# Designing a minibinder against OsmC/OhrA

The target was the organic hydroperoxide reductase OsmC/OhrA.

Target sequence: MAQKESTGDGSEYEAGATAEGGRIRTDDGALSTALASPLAEHCTGLTPEQLLAAAFASCLHHAAVEAATGVTDESHTVQVKARARLARDPDGRYRAEVRATVGSVGLTRQQLTDLARGADRLWPFPSTGEPRHTLTVVPASAVTA

Starting binder sequence: SVDDLWDFVERAQRTDGRKKAMAEALELVAALVEMYREYAEEHPGDGDDAEELVELFRELADLFRDAIERLS

In silico complex, binder last:
């Protein structure tokens, strides 16, 4: 295992955040925002679903860029958007349902389908067990700049 | 705000590096774990639902950690 960046390895990829007073801030300061509170008369801020969607979109984007090398020369135009919903299964356990769209500029319908399938195949989550999430990856209708 | 979140995501997508994107995803999941831990502490009567959500987000954080190892 090579060091992943100039300063380290897996510990460089451990991340944290601080929650206090209805706000959240990542340790690196990249995101600082209010979170929605179910107890406030007025719920403002980001929801757990929005944060989860953003996390999946970021991870899937990396897989989609890799998949794009077999589909297009314009891999820098790859975009991933995601939506997430928290659902309870019949046993009362929570799971995440995530739907992502993957696209890139100038692709045909078949190329978009191939890109989405490639990104889904390269998704790095385990293929066995009973996952606490479902991920549906579909091609975008069109990519705009 | 919602706009701030998607600005963060768009900046991450422009930034090169598989490892960086996974680390940012882990940061977001860690934020969700902390949010629901705080909620559970503030609302002991609601603790079962909050604890189930914390467990979900911990399992997702573990999945992201495992993915980083496999992609390395």
């Amino acid at each position: 295992m090579a060091q992943k960046e100039s300063t380290g390895d897996g510990s460089e990829y451990e991340a944290g955040a601080t929650a206090e007073g209805g706000r959240i801030r990542t340790d690196d300061g990249a995101l600082s925002t209010a979170l929605a509170s179910p107890l406030a008369e007025h719920c403002t801020g980001l929801t757990p679903e929005q944060l989860l969607a953003a996390a999946f979109a970021s991870c899937l984007h990396h897989a989609a860029v890799e998949a794009a090398t077999g589909v297009t020369d314009e891999s820098h135009t790859v975009q991933v958007k995601a939506r997430a919903r928290l659902a309870r299964d019949p046993d009362g356990r929570y799971r995440a349902e995530v739907r992502a769209t993957v696209g890139s500029v100038g692709l045909t319908r078949q190329q978009l389908t191939d890109l989405a399938r490639g990104a889904d195949r390269l998704w790095p989550f385990p293929s066995t067990g009973e996952p606490r999430h479902t991920l549906t990856v579909v091609p975008a209708s069109a990519v705009t700049a | 705000s919602v706009d701030d979140l998607w600005d963060f995501v768009e900046r991450a997508q422009r930034t090169d590096g598989r490892k960086k994107a996974m680390a940012e995803a882990l940061e977001l999941v860690a934020a969700l774990v902390e949010m629901y831990r705080e909620y559970a502490e503030e609302h002991p009567g609601d603790g079962d639902d909050a604890e189930e959500l914390v467990e979900l987000f911990r399992e997702l954080a573990d999945l992201f950690r495992d993915a980083i190892e496999r992609l390395s």

Every structure described here, and every rise, fall or standstill in affinity, was estimated by computation rather than measured.

## 1. Glu27Thr/Tyr39His/Asp49Glu

Predicted affinity rose over the starting design with Glu27Thr/Tyr39His/Asp49Glu, and this candidate became the incumbent, the design on which further changes were made. In the binder's second helix, Thr27 removed a negative charge near target Asp28, while His39 hydrogen-bonded to target Ser37. In the third helix, the longer Glu49 reached target Leu39 and Tyr94, and binder Glu52 took over the salt bridge to target Arg88. Reduced repulsion plausibly helped, but no change was tested alone.

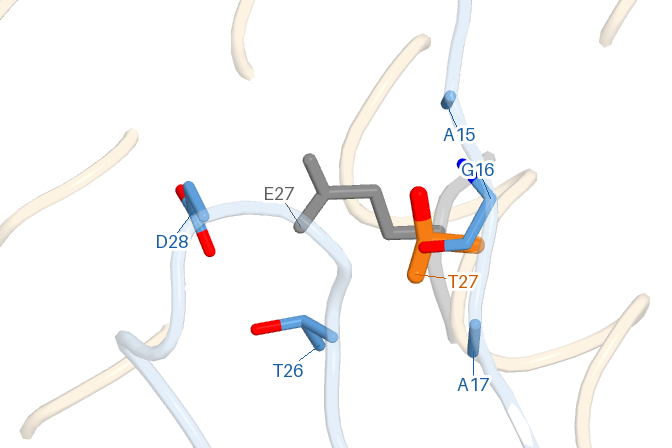
Glu27Thr near target Ala15, Thr26 and Asp28, with the old side chain gray, the new one orange and target residues blue. These views use one predicted model apiece and draw its polar contacts as dashes; the text follows the consensus of the predictions, so the two can differ.

## 2. Leu32Phe/Ala50Ile

With Leu32Phe/Ala50Ile, predicted affinity fell. Binder Phe32 still lay against target Pro48 and Leu51 and added Thr47, but binder Met35 and Tyr36 lost their hold on that proline. The ring may have crowded its neighbors, although binder Ile50, which found no stable target partner, could also have contributed.

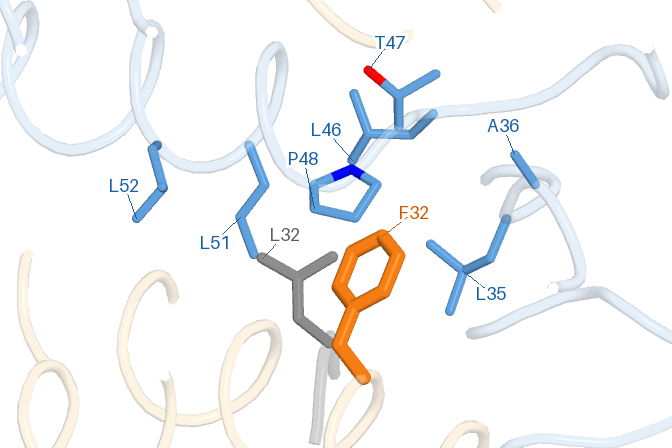
Leu32Phe beside target Thr47, Pro48 and Leu51.

## 3. Ser1Ile/Leu5Trp/Ala23Phe

Ser1Ile/Leu5Trp/Ala23Phe lowered predicted affinity. In the binder's first helix, Leu5 had nestled among target Leu46, Gln50, Leu51 and Ala54. Tryptophan retained only the Leu46 packing, plus a hydrogen bond to the Gln50 backbone, suggesting a poorer fit. Binder Ile1 made no lasting contact, while Phe23 reached target Glu14 and Ala15.

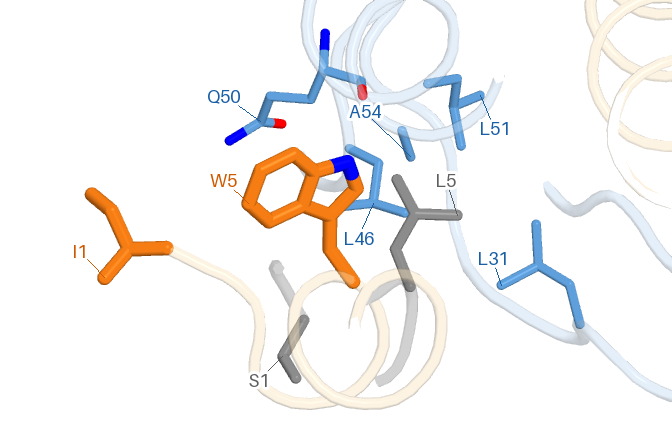
Leu5Trp and Ser1Ile with target Leu46, Gln50, Leu51 and Ala54.

## 4. Ala23Gln

Ala23Gln left predicted affinity about level, so the incumbent stayed. The binder's alanine had only grazed target Tyr13 and Ala15, whereas glutamine rested against Tyr13. Binder Met22 meanwhile lost contact with target Phe125, so gains and losses may have cancelled.

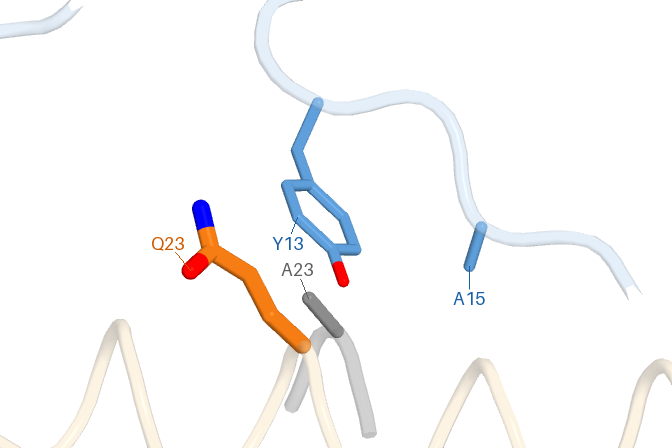
Ala23Gln next to target Tyr13 and Ala15.

## 5. Lys19Arg

Predicted affinity held steady with Lys19Arg, which was not kept. The binder's lysine, early in the second helix, had leaned on target Tyr13. Arginine preserved the charge but lost that contact, which apparently contributed little.

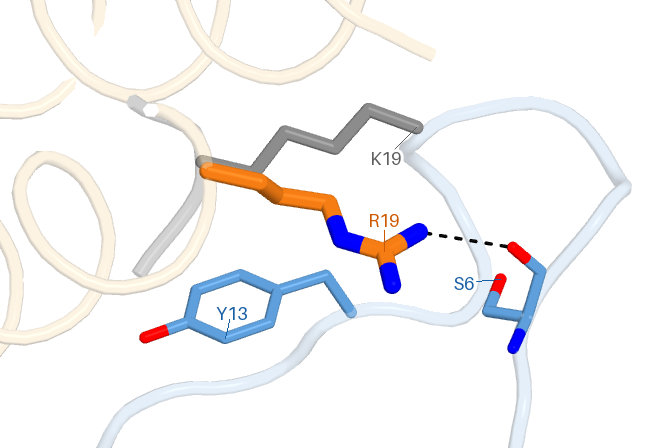
Lys19Arg with target Ser6 and Tyr13.

## 6. Ala25Asp/Ala31Trp/Phe64Leu

Ala25Asp/Ala31Trp/Phe64Leu sent predicted affinity sharply down. The candidate could not be placed reliably on the target, so its contacts were unknown. In the incumbent, Ala25 had faced target Ala55, Ala31 had faced target Ile24, and Phe64 had met target Ala55, Phe56, Cys59 and Phe125. A buried charge, an oversized ring or lost aromatic packing could each have disrupted these nonpolar sites.

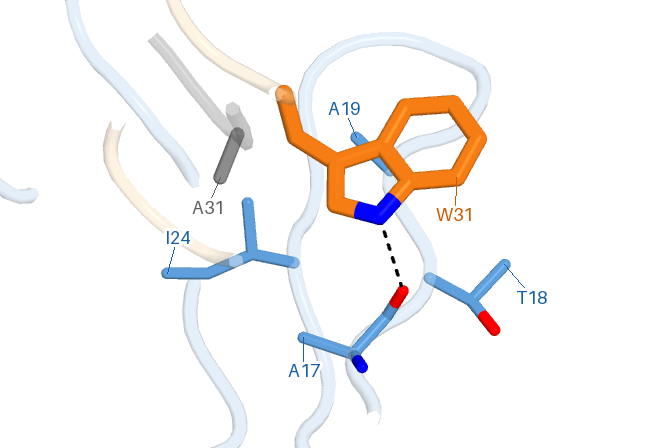
Ala31Trp with target Ala17, Ala19 and Ile24.

## 7. Arg18Met

Arg18Met raised predicted affinity and was carried forward. At the start of the binder's second helix, arginine had touched target His62 and formed a salt bridge with Glu66. Methionine gave up the bridge but settled against target His62, Ala63 and Pro124. Nearby, binder Thr15 gained a hydrogen bond to target His62, and binder Ala21 and Met22 reached target Cys59 and Trp123, respectively. A flexible nonpolar side chain seemed to be worth more here than the charge pair.

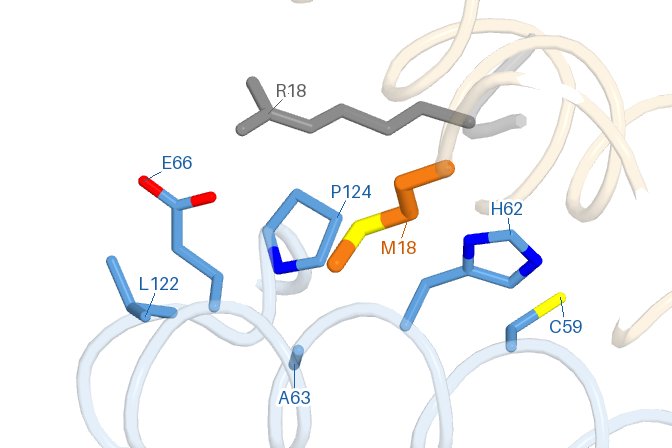
Arg18Met among target His62, Ala63, Glu66 and Pro124.

## 8. Glu24Ala/Leu32Ile

Glu24Ala/Leu32Ile brought a rise in predicted affinity and gave the next incumbent. Binder Ala24 had no persistent target contact, but it removed a carboxylate close to target Asp28. Binder Ile32 kept leucine's partners, target Pro48, Leu51 and Leu52. Relief of repulsion was the simpler explanation, echoing the first candidate, although a better fit from isoleucine could not be excluded.

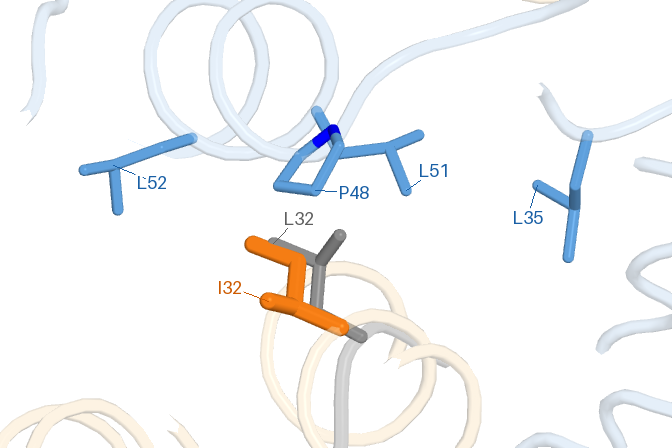
Leu32Ile beside target Pro48, Leu51 and Leu52.

## 9. Asp4Glu/Val9Ile/Ala21Glu

Predicted affinity fell steeply with Asp4Glu/Val9Ile/Ala21Glu. Binder Glu4 hydrogen-bonded to target Thr33, and Ile9 added target Ser58 to its contacts. Binder Glu21 hydrogen-bonded to that serine but abandoned alanine's place against target Cys59 and His62, and the backbone of binder Ala12 lost its bond to the histidine. A long, charged residue may have suited position 21 poorly, whatever hydrogen bonds it added.

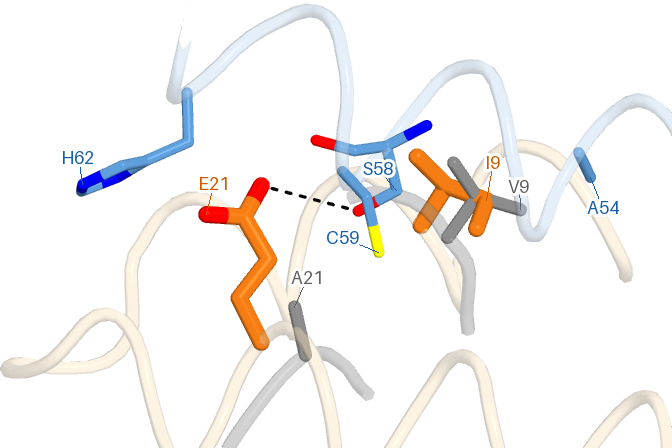
Ala21Glu and Val9Ile with target Ala54, Ser58, Cys59 and His62.

## 10. Ser1Phe/Asp4Asn/Ile32Tyr

Ser1Phe/Asp4Asn/Ile32Tyr produced a large fall in predicted affinity. The binder's first residue lost its backbone hydrogen bond to target Thr33, and Asn4 found no steady partner. Binder Tyr32 bonded to the backbone of target Leu46 and Thr47 but left Leu52. As with phenylalanine, a ring may have been the wrong shape here, though neither aromatic was tested alone.

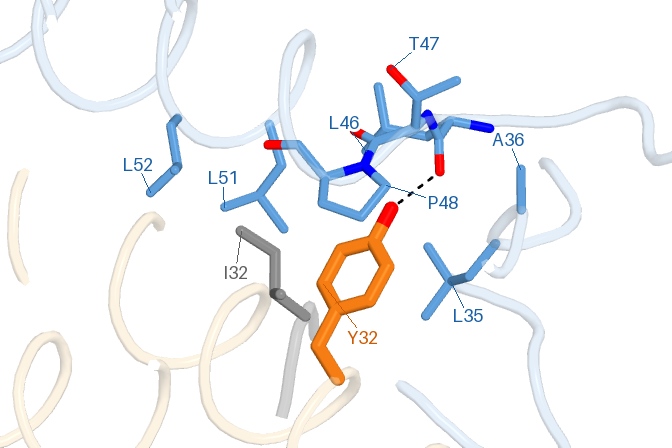
Ile32Tyr among target Leu46, Thr47, Pro48 and Leu52.

## 11. Ala21Thr

Ala21Thr alone reduced predicted affinity. Threonine kept the packing against target Cys59 and His62, added Ser58 and even hydrogen-bonded to His62. However, the backbones of binder Ala12 and Gln13 lost their bonds to that histidine. Extra bulk at position 21 probably disturbed the seating of the first helix.

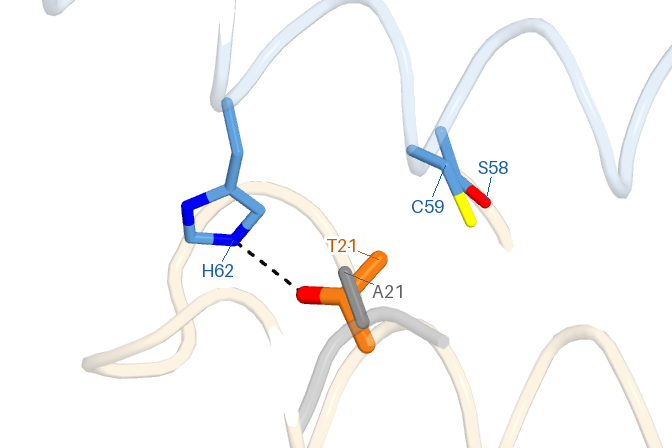
Ala21Thr beside target Ser58, Cys59 and His62.

## 12. Asp4Asn/Leu56Ser/Phe57Met

Predicted affinity dropped with Asp4Asn/Leu56Ser/Phe57Met. In the binder's third helix, Leu56 had spanned target Tyr94, Arg95 and Arg132. Serine added hydrogen bonds but packed only against the tyrosine. Binder Met57 still met target Leu52 and Leu86, and Asn4 remained peripheral. Lost nonpolar bulk was a plausible cause.

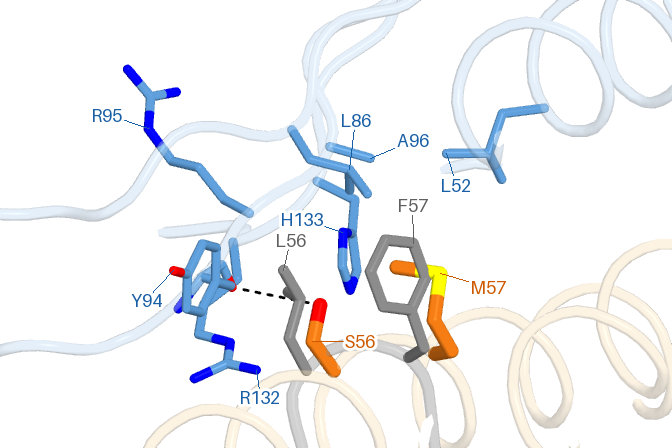
Leu56Ser and Phe57Met with target Leu52, Leu86, Tyr94 and Arg132.

## 13. Asp4Leu/Leu5His

Asp4Leu/Leu5His took predicted affinity below the incumbent's. Neither new residue engaged the target consistently, so the patch around target Leu46 and Leu51 lost the cover of binder Leu5. Binder Ser1 and Val9 also let go of target Thr33 and Ala54, respectively. Together with the tryptophan candidate, this suggested that Leu5 anchored the first helix.

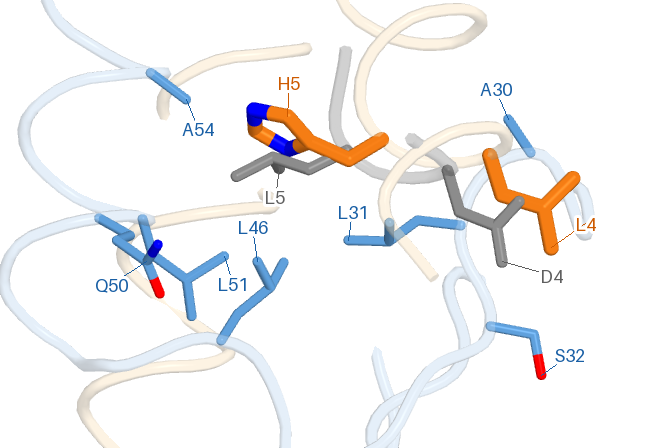
Leu5His and Asp4Leu with target Leu31, Leu46, Leu51 and Ala54.

## 14. Met22Val/Glu69Arg

Met22Val/Glu69Arg made no appreciable difference to predicted affinity and was set aside. The binder's shorter Val22 kept target Cys59 and Phe125 but no longer reached Trp123 or Pro124. Binder Arg69 formed a new salt bridge with target Glu12. The effects may have offset each other, or both may have been small.

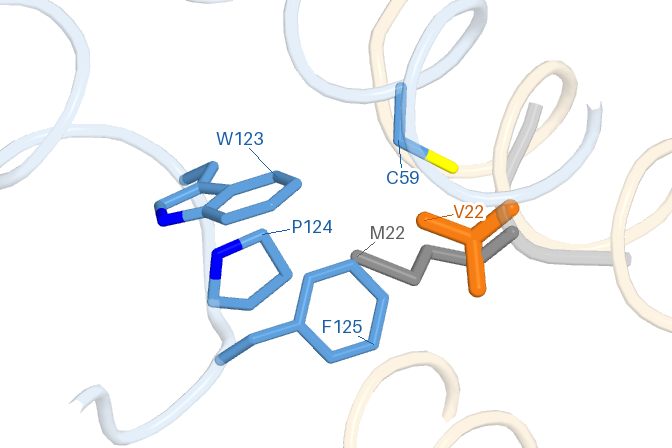
Met22Val among target Cys59, Trp123, Pro124 and Phe125.

## 15. Ala21Thr/Leu60Met

With Ala21Thr/Leu60Met, predicted affinity declined. Binder Thr21 packed against target Ser58 in place of His62, and the backbone bonds from binder Ala12 and Gln13 to that histidine again disappeared. Binder Met60 kept target Leu52 while trading His133 for Phe56. Since Ala21Thr had been unfavorable alone, methionine's own effect remained unclear.

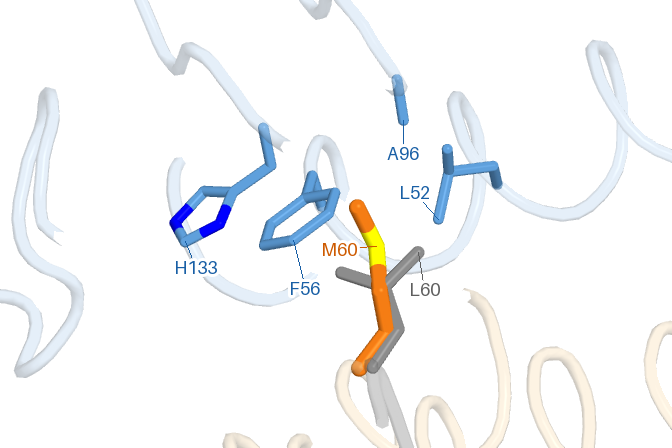
Leu60Met with target Leu52, Phe56 and His133.

## 16. Val29Ile

Predicted affinity was essentially unchanged by Val29Ile, and valine stayed. In the middle of the binder's second helix, the added carbon turned a glancing approach to target Leu52 and Ala55 into packing on Ala55. There appeared to be room for it, but little reward.

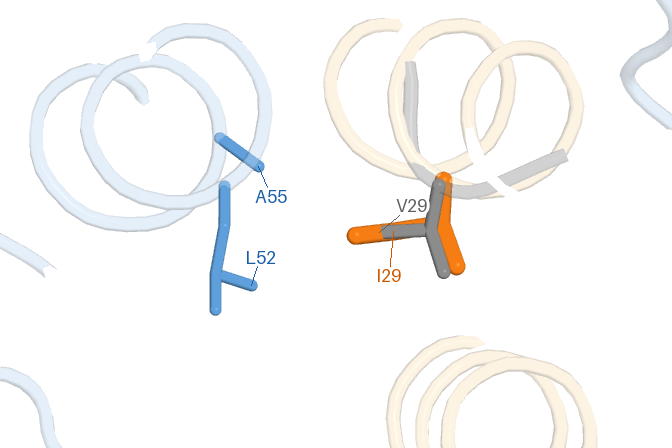
Val29Ile beside target Leu52 and Ala55.

## 17. Leu28Ser/Phe57Val/Ser72Arg

Leu28Ser/Phe57Val/Ser72Arg cut predicted affinity substantially. Binder Ser28 touched target Leu51 but surrendered leucine's packing on Ala54 and Ala55. Binder Val57 fell short of target Leu52 and Leu86, and the terminal Arg72 had no stable partner. Shrinking two large hydrophobic side chains probably left the interface underfilled.

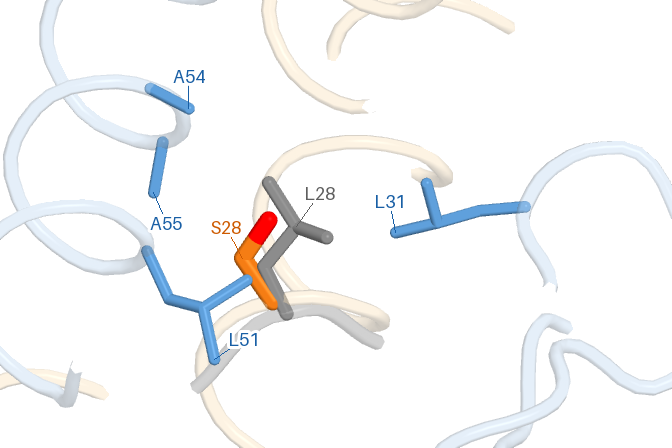
Leu28Ser with target Leu51, Ala54 and Ala55.

## 18. Ala23Leu/Leu63Glu/Phe64Arg

Predicted affinity fell far with Ala23Leu/Leu63Glu/Phe64Arg. Binder Glu63 exchanged packing on target Phe125 and Pro126 for a hydrogen bond to His133. Binder Arg64 retained target Phe125 but lost Phe56, while Leu23 merely brushed target Ala15. Stripping water from charged groups is costly, so placing two against this hydrophobic patch was the likeliest problem.

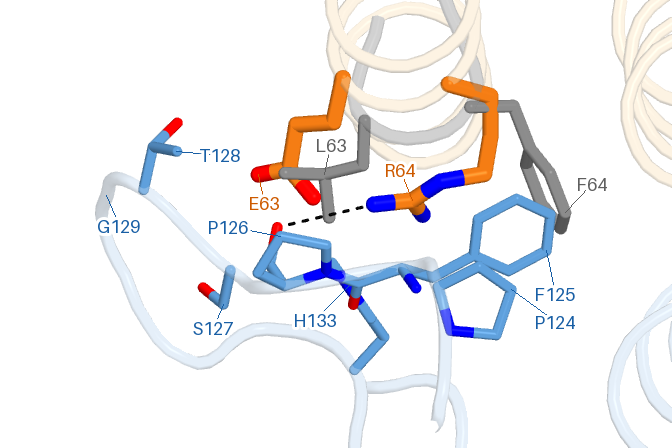
Phe64Arg and Leu63Glu near target Phe125, Pro126 and His133.

## 19. Gln13Met/His39Tyr/Glu52Asp

Gln13Met/His39Tyr/Glu52Asp led to a fall in predicted affinity. Binder Met13 could not make glutamine's hydrogen bond to the backbone of target Ala57, and Tyr39 swapped packing on target Pro38 for a bond to the Leu39 backbone. Binder Asp52 paired with target Arg93 and Arg132 instead of Arg88, while binder Glu59 lost its own bridge to Arg132. The new salt bridges thus replaced existing ones, and the contacts did not single out a cause.

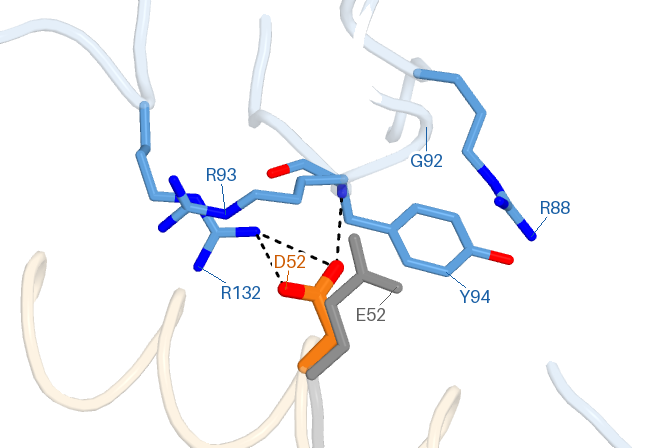
Glu52Asp among target Arg88, Arg93, Tyr94 and Arg132.

## The final design and what the predictions favored

Candidate 8 was the best overall. It carried Arg18Met/Glu24Ala/Glu27Thr/Leu32Ile/Tyr39His/Asp49Glu, with a confidently modelled interface and a predicted affinity far above that of the start.

Final binder sequence: SVDDLWDFVERAQRTDGMKKAMAAALTLVAAIVEMYREHAEEHPGDGDEAEELVELFRELADLFRDAIERLS

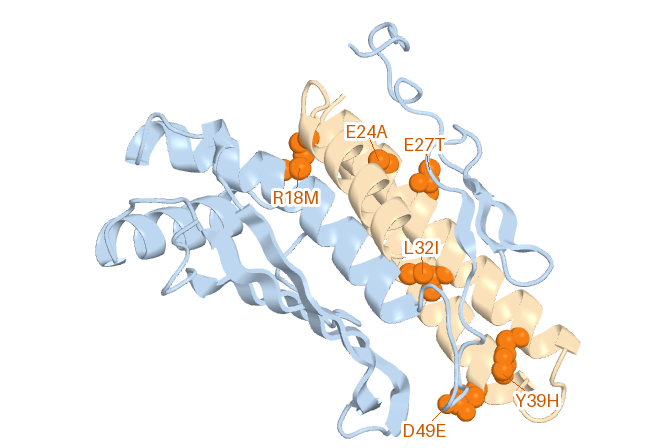
The final complex, with the target pale blue, the binder pale orange and side chains differing from the start as orange spheres.

The predictions favored a hydrophobic face spanning all three binder helices. Aliphatic Leu5, Leu28 and Ile32 covered the target stretch from Leu46 to Ala55. Binder Phe57 and Leu60 met target Leu52, binder Leu56 lay on target Tyr94, and binder Leu63 and Phe64 flanked target Phe125. Most of this evidence came from combined changes. The cleanest preferences were beside target His62: methionine over arginine at binder position 18, and small alanine over threonine at 21.

Among polar features, the favored design had neutral residues at binder positions 24 and 27, where acids had sat near target Asp28. It also had histidine at 39, and glutamates at 49, 52 and 59 facing target Tyr94, Arg88 and Arg132, respectively.

The predictions argued against rings at binder positions 5 and 32, extra bulk at 21, smaller side chains at 28, 56 and 57, and charges against nonpolar patches. New hydrogen bonds repeatedly failed to rescue predicted affinity when existing packing or backbone bonds were lost.